How can a helical binder grip a surface made largely of loops, where proline rings and other nonpolar side chains lie among backbone groups that need hydrogen bonds? This is the problem posed by a site on a FLYWCH-type domain-containing protein from Caenorhabditis.

The target sequence, possibly one domain of the protein: MIFYLLLILISTVLASEEQHAPPILVGGSYTLSTNYEGARNSTGIKRLLYSDDSRWQFFHFCTKDGKNKDKCGAWVDENDKKIAGANNNVKQVEDGTEISKMQLSDSGRYSRHPSDPVKEALEWVVVSVQEGPKPPPPTY

The starting design, a 73-residue minibinder that presents two helices to the site: GLSPEELERWRREFFKEKRRQLERFRRYFIRRFDAAGGDPEEQARIIAEYQRRRKEMWRNVQEYFEREWRRRQ

The two are predicted to dock like this:
């Protein structure tokens, strides 16, 4: 009973958050601002996926000295273990950090890492990946 | 009217631009938050204003999108 009530509450909150986010079509890209003044201490980005909301995932930027090469450049869990099947199309660009070739399973909340907990309402963005209309089947 | 493929391209570009606008809006409020000098009352007002104005901006985007989507079909 209580477990189902908690699941319903979590689903309601997640659906409410998606109402405030422009959709990204499957295959599209999103650029998270990680290059503004106050973001200088960012070492990567983090996310909480709707499809896997029991754990944080981190994408660490690879350092020039190579000291973090075992964990950078791919989504990892809280123990720095690489997440199987993750979309690792993530790169730093002039405007921030771009995630490309997005799939439905990439939907969730994204933030710079580390984020500032005092500014939490400003640090998170919702990313909603959706399917677009399919073309009609070919006719003869 | 636009073909289904043309509608989808328009929708993709429309929301791409709106995401950019919302990111600029968020950055503006981050700057205001940082300029508040640690004043918790002003910080709380800035967050409340951000949440209210973001919701209003999104409502306006949805209304415009729905009208233009219908017109272009």
């Amino acid at each position: 009973m209580i477990f189902y009530l908690l699941l319903i509450l979590i689903s309601t909150v997640l659906a409410s958050e998606e109402q405030h986010a422009p959709p990204i079509l499957v295959g599209g890209s999103y650029t998270l601002s990680t290059n503004y003044e106050g973001a200088r201490n960012s070492t990567g980005i983090k996310r909480l996926l709707y499809s896997d909301d029991s754990r944080w995932q981190f994408f660490h930027f690879c350092t020039k000295d190579g000291k973090n090469k075992d964990k950078c450049g791919a989504w990892v869990d809280e123990n720095d273990k690489k997440i199987a099947g993750a979309n690792n199309n993530v790169k730093q660009v002039e405007d921030g950090t771009e995630i490309s070739k997005m799939q439905l399973s990439d939907s969730g909340r994204y933030s710079r890492h580390p984020s500032d907990p005092v500014k939490e309402a400003l640090e998170w963005v919702v990313v909603s990946v959706q399917e677009g209309p399919k073309p009609p089947p070919p006719t003869y | 009217g636009l073909s289904p493929e043309e509608l989808e391209r328009w929708r993709r570009e429309f929301f791409k631009e709106k995401r950019r606008q919302l990111e600029r809006f968020r950055r503006y409020f981050i700057r205001r938050f940082d300029a508040a000098g640690g004043d918790p009352e002003e910080q709380a007002r800035i967050i409340a204003e951000y949440q209210r104005r973001r919701k209003e901006m999104w409502r306006n985007v949805q209304e415009y999108f729905e009208r233009e989507w219908r017109r272009r079909q």

All structures and binding effects here are computed, with no experimental measurement behind them. Each mutant is made from and compared with the current lead, initially the starting design. Mutations are always in the binder.

What does K to R at position 55 do? It is predicted to be neutral, and the lead stands. On the second helix, lysine rests against target H20, whereas arginine forms a salt bridge with target E17, apparently an even trade.

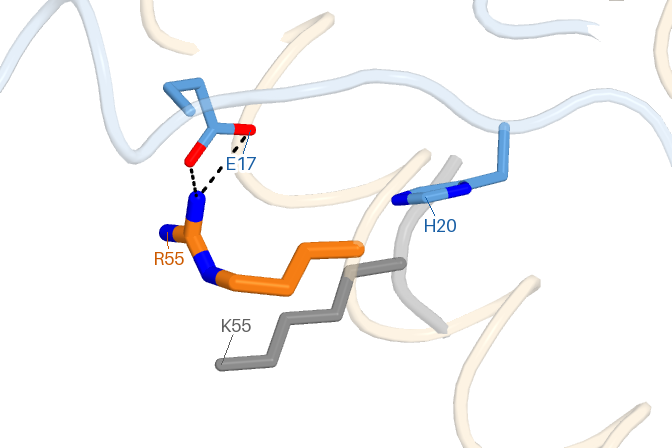
K to R at position 55, with the old side chain gray, the new one orange, and target E17 and H20 blue. Throughout, dashed lines are the polar contacts of just the one model drawn; some don't hold up in repeat predictions, and the text doesn't count them.

How does F to M at position 15 fare? Predicted affinity is about the same, so F15 stays. This first-helix ring lies against target P22 and P23. Methionine keeps only P22, but its long nonpolar chain seems an adequate substitute.

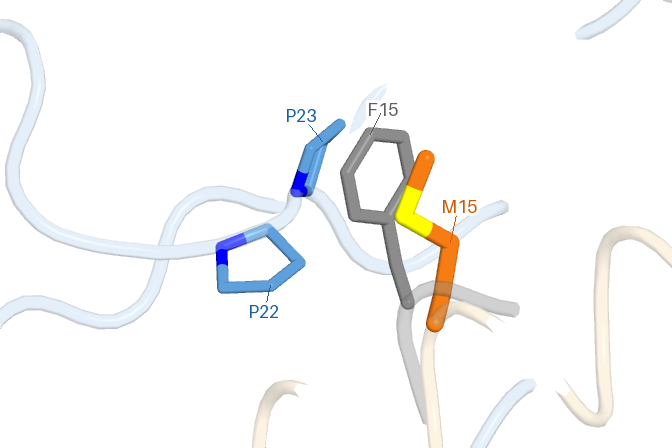
F to M at position 15, beside target P22 and P23.

What follows from R to M at position 19 with D to G at position 34? The predicted loss is large. Binder R19 contacts target P22, I24 and Y30 and hydrogen-bonds to the P23 backbone, while binder D34 pairs with target K119. Neither replacement side chain can supply those polar interactions, but the mutant cannot be placed reliably, and the blame cannot be divided.

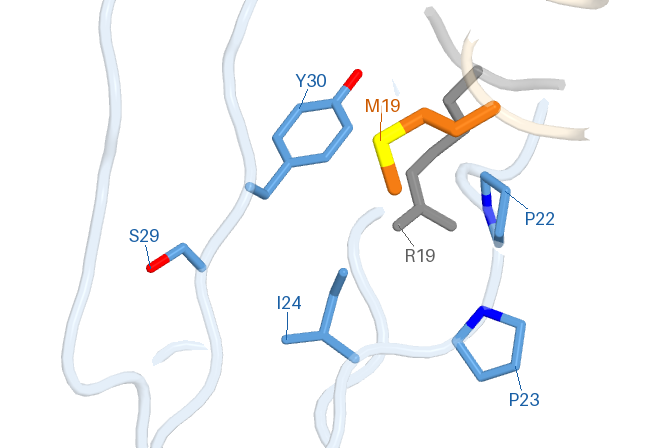
R to M at position 19, with target P22, P23, I24, S29 and Y30.

What about F to V at position 15? Predicted affinity is lower. Valine, like methionine, keeps target P22 and loses P23, but here binder R12 also leaves target L25. A short, branched side chain may fill this space less well.

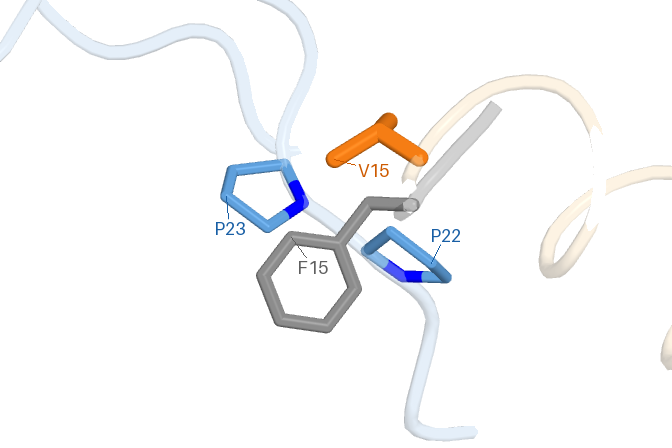
F to V at position 15, beside target P22 and P23.

How does R to W at position 27 compare? It is inferior by the score. On the first helix, tryptophan retains arginine's hydrogen bond and packing with target S33 and adds Y36, so the contacts do not explain the loss.

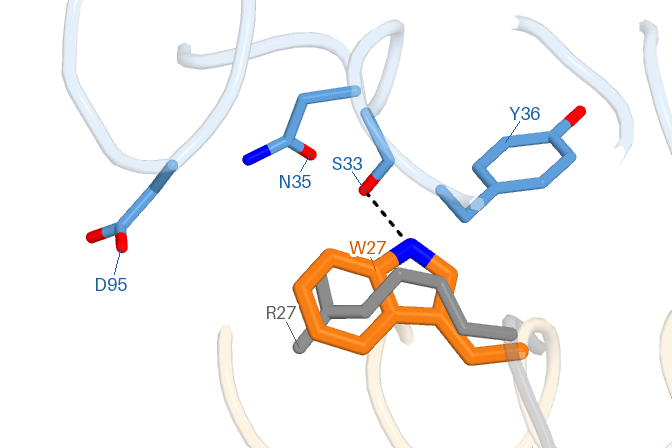
R to W at position 27, with target S33, N35, Y36 and D95.

What is the effect of Q to K at position 51? It is predicted to be beneficial, and this mutant becomes the current lead. Glutamine on the second helix only grazes target A121, while lysine settles against it, plausibly through its longer hydrocarbon stem.

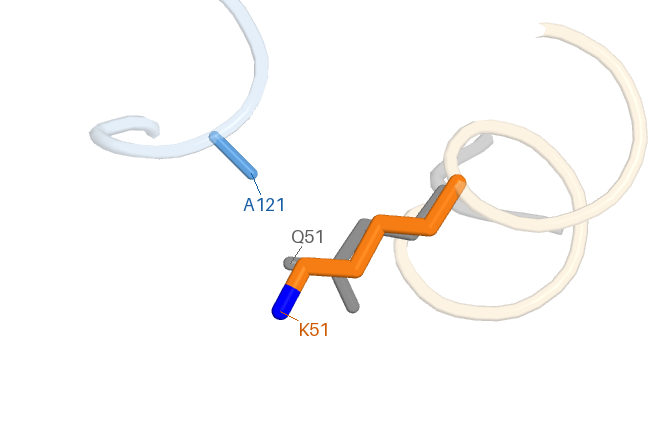
Q to K at position 51, beside target A121.

Does F to M at position 29 matter? The mutants with either residue are level by the score, and the lead is unchanged. Both side chains merely skim target L122, suggesting a peripheral position.

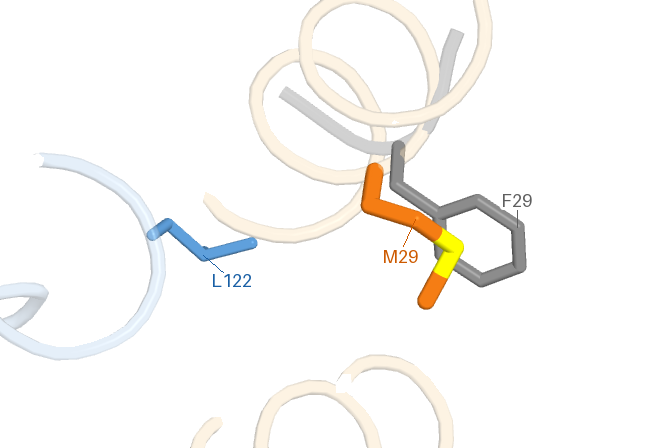
F to M at position 29, near target L122.

What happens with I to T at position 30 and Q to S at position 62? The pair is predicted to destabilize the complex greatly. Isoleucine spans target Y36 and L122, but the smaller, more polar threonine reaches only Y36. Serine loses glutamine's faint contact with the target's tail, P137 to Y140. The broken nonpolar bridge is a plausible cause, though neither mutation is tested alone.

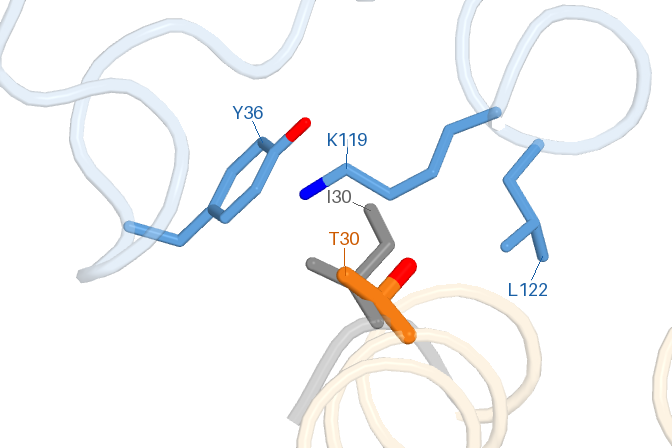
I to T at position 30, with target Y36, K119 and L122.

Where does K to Y at position 18 lead? It brings a predicted loss. Lysine lightly brushes target P22, while tyrosine finds no lasting partner and the binder docks differently. The bulky ring may be hard to accommodate in the original arrangement.

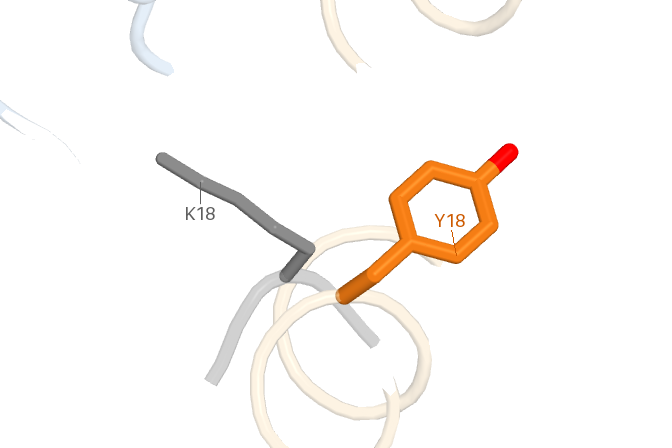
K to Y at position 18, with the old binder laid onto the new pose.

How does R to V at position 27 fare? It is superior by the score and joins K51 in the current lead. Arginine's hydrogen bonds to target S33 and the D95 backbone give way to packing against Y36, and binder E23 gains contacts with target Y30 and the S33 backbone. Since tryptophan also reaches Y36, valine's advantage may lie in its compactness.

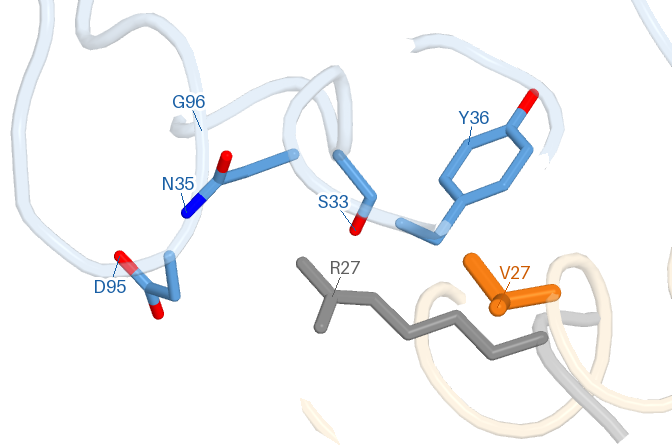
R to V at position 27, with target S33, N35, Y36, D95 and G96.

What does F to I at position 15 do? Predicted affinity is far lower. Phenylalanine sits against target P22, but isoleucine scarcely reaches P22 or P23, and the binder shifts. Taken with valine and methionine, this suggests that branching next to the backbone suits the position poorly.

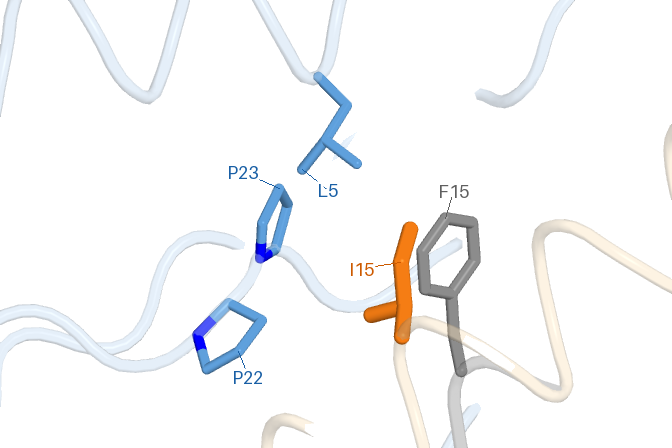
F to I at position 15, with target L5, P22 and P23.

What comes of W to E at position 58 with R to K at position 72? The predicted gain is large, and both enter the current lead. Tryptophan lies across target H20, A21 and P22, whereas glutamate touches H20 and hydrogen-bonds to its backbone. Binder K18, R19 and R54 gain contacts with target P22, A21 and Q19, respectively, so removing the ring may let the loop nestle closer. Position 72 has no persistent contact either way, which points toward position 58 without isolating it.

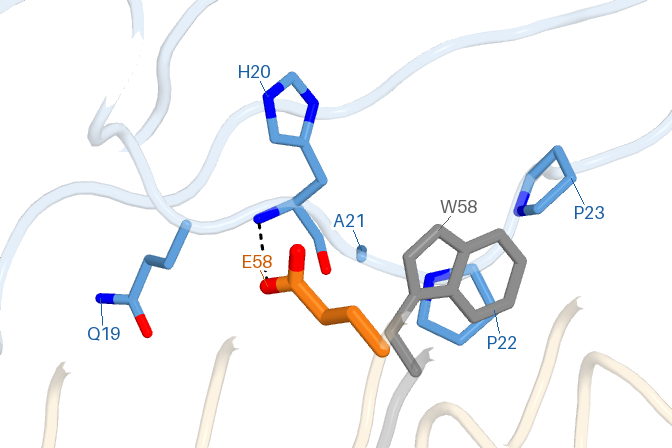
W to E at position 58, along target Q19 to P23.

How does R to W at position 11 compare? There is no clear predicted change, so R11 remains. Both residues contact target L25. The ring trades a hydrogen bond to target Q130 for packing against G132 and P133, which seems to balance out.

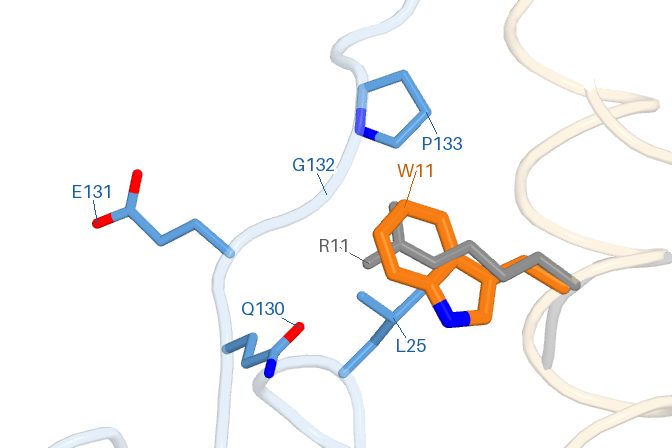
R to W at position 11, with target L25 and Q130 to P133.

What about F to L at position 33 with E to H at position 58? This mutant is far inferior by the score. Leucine keeps target K119 and L122 but misses V118. Histidine abandons target H20 and its backbone for T139 and Y140. Either change, or both, could be responsible.

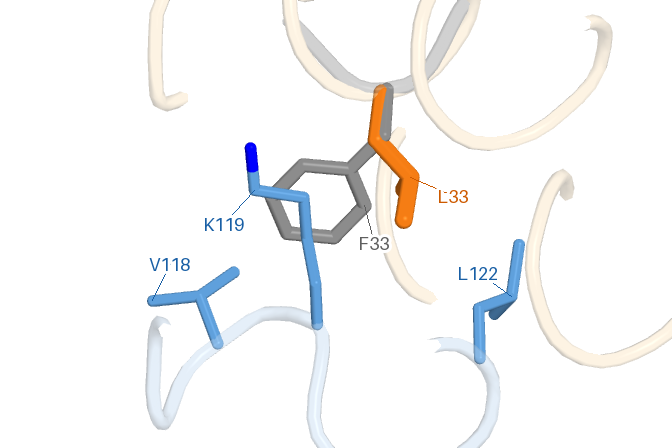
F to L at position 33, with target V118, K119 and L122.

What does K to Y at position 18 do in the current lead? It is predicted to be strongly deleterious. Both side chains now contact target P22, but with tyrosine the binder shifts and loses hydrogen bonds to target Q130 and Q19. Again, the ring appears to disturb the wider fit.

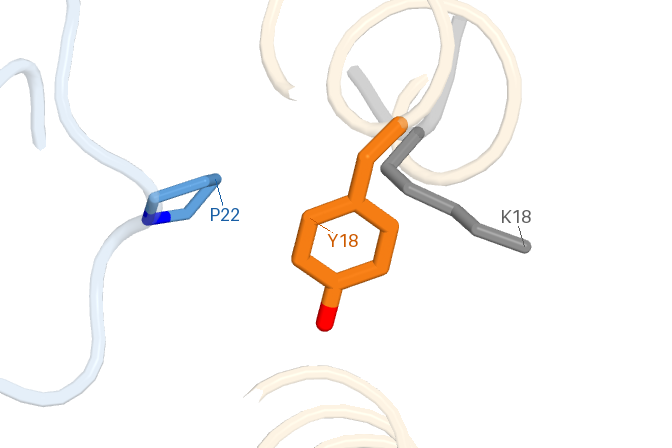
K to Y at position 18, beside target P22.

Does K to M at position 51 matter? It is predicted to be neutral, and K51 stays. In this lead, lysine forms a salt bridge with target E17, while methionine leans on target L14. A long, flexible side chain may count for more here than charge.

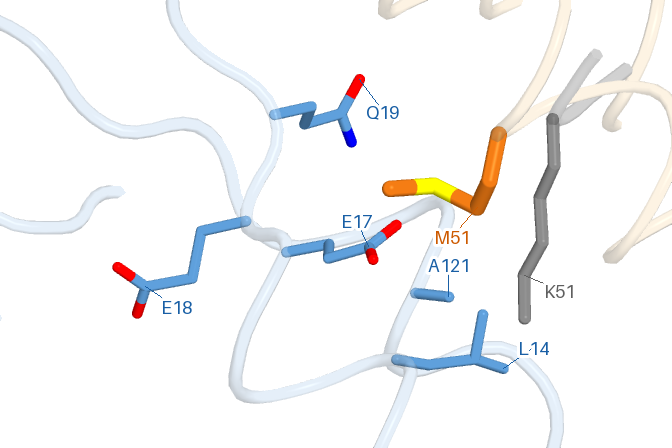
K to M at position 51, with target L14, E17, E18, Q19 and A121.

What follows from R to W at position 11 with R to Y at position 19? Predicted affinity is lower. Tryptophan again exchanges the bond to target Q130 for packing. Tyrosine keeps target P22 and Y30 and bonds to the T31 backbone, but gives up A21, I24 and arginine's bonds to the P23 and S29 backbones. Because W11 alone is neutral in this binder, position 19 is the likelier cause.

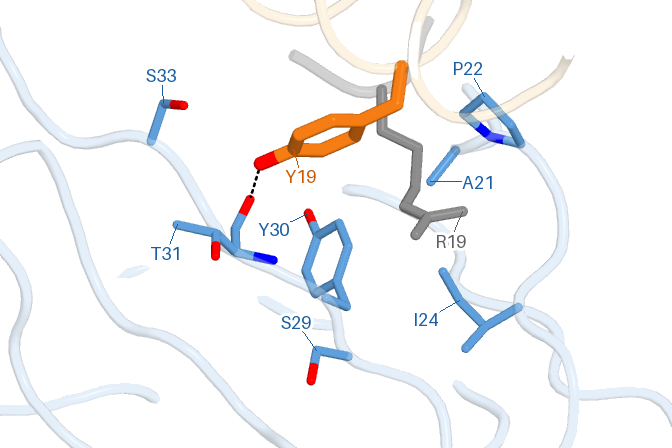
R to Y at position 19, with target residues including P22, I24, S29, Y30 and T31.

How do R to L at position 12 and F to R at position 15 fare together? They bring a large predicted loss. Leucine still meets target L25, and arginine still meets P22 and P23, yet the binder shifts and its R11 loses target L25 and Q130. A charge may sit poorly against the prolines, although the two effects are not separated.

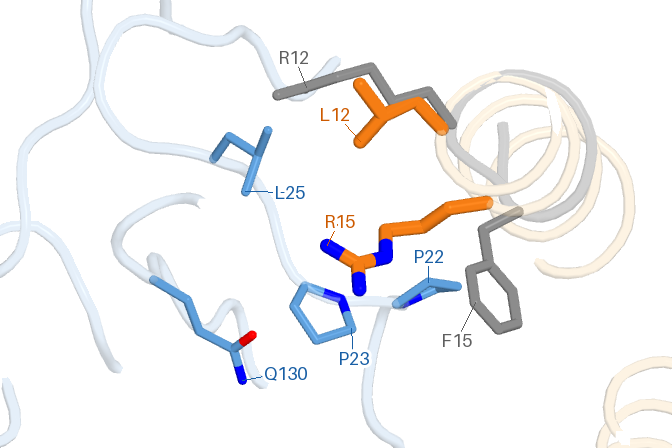
R to L at position 12 and F to R at position 15, with target P22, P23, L25 and Q130 and the old binder laid onto the new pose.

The best design overall, far superior to the start by the score, carries Q to K at position 51, R to V at position 27, W to E at position 58 and R to K at position 72. Its interface is predicted with confidence.

Its sequence: GLSPEELERWRREFFKEKRRQLERFRVYFIRRFDAAGGDPEEQARIIAEYKRRRKEMERNVQEYFEREWRRKQ

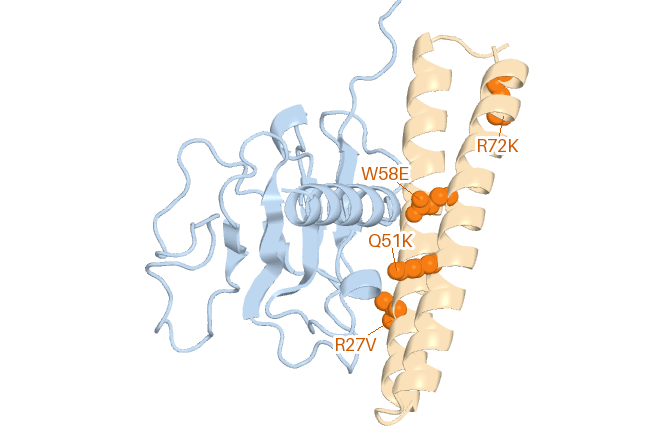
The final complex, with the target pale blue, the binder pale orange and the side chains that differ from the start as orange spheres.

What, then, does this target want? Around target P22 and P23, the predictions favor phenylalanine or flexible methionine at binder position 15, lysine at 18, and an arginine at 19 that both packs and bonds to the loop backbone. Toward target Y36 and V118 to L122, they favor a nonpolar binder face of compact V27, I30 and F33, with D34 pairing with target K119. The evidence for those last three binder residues comes only from contacts and double mutants.

Along target E17 to H20, the predictions favor a long side chain such as lysine at binder position 51 and, probably, a glutamate at 58 that accepts a backbone hydrogen bond. Binder positions 11, 29 and 55 tolerate the substitutions tried. The choices predicted to be worth avoiding are valine or isoleucine at 15, tyrosine at 18 and probably 19, and tryptophan at 27.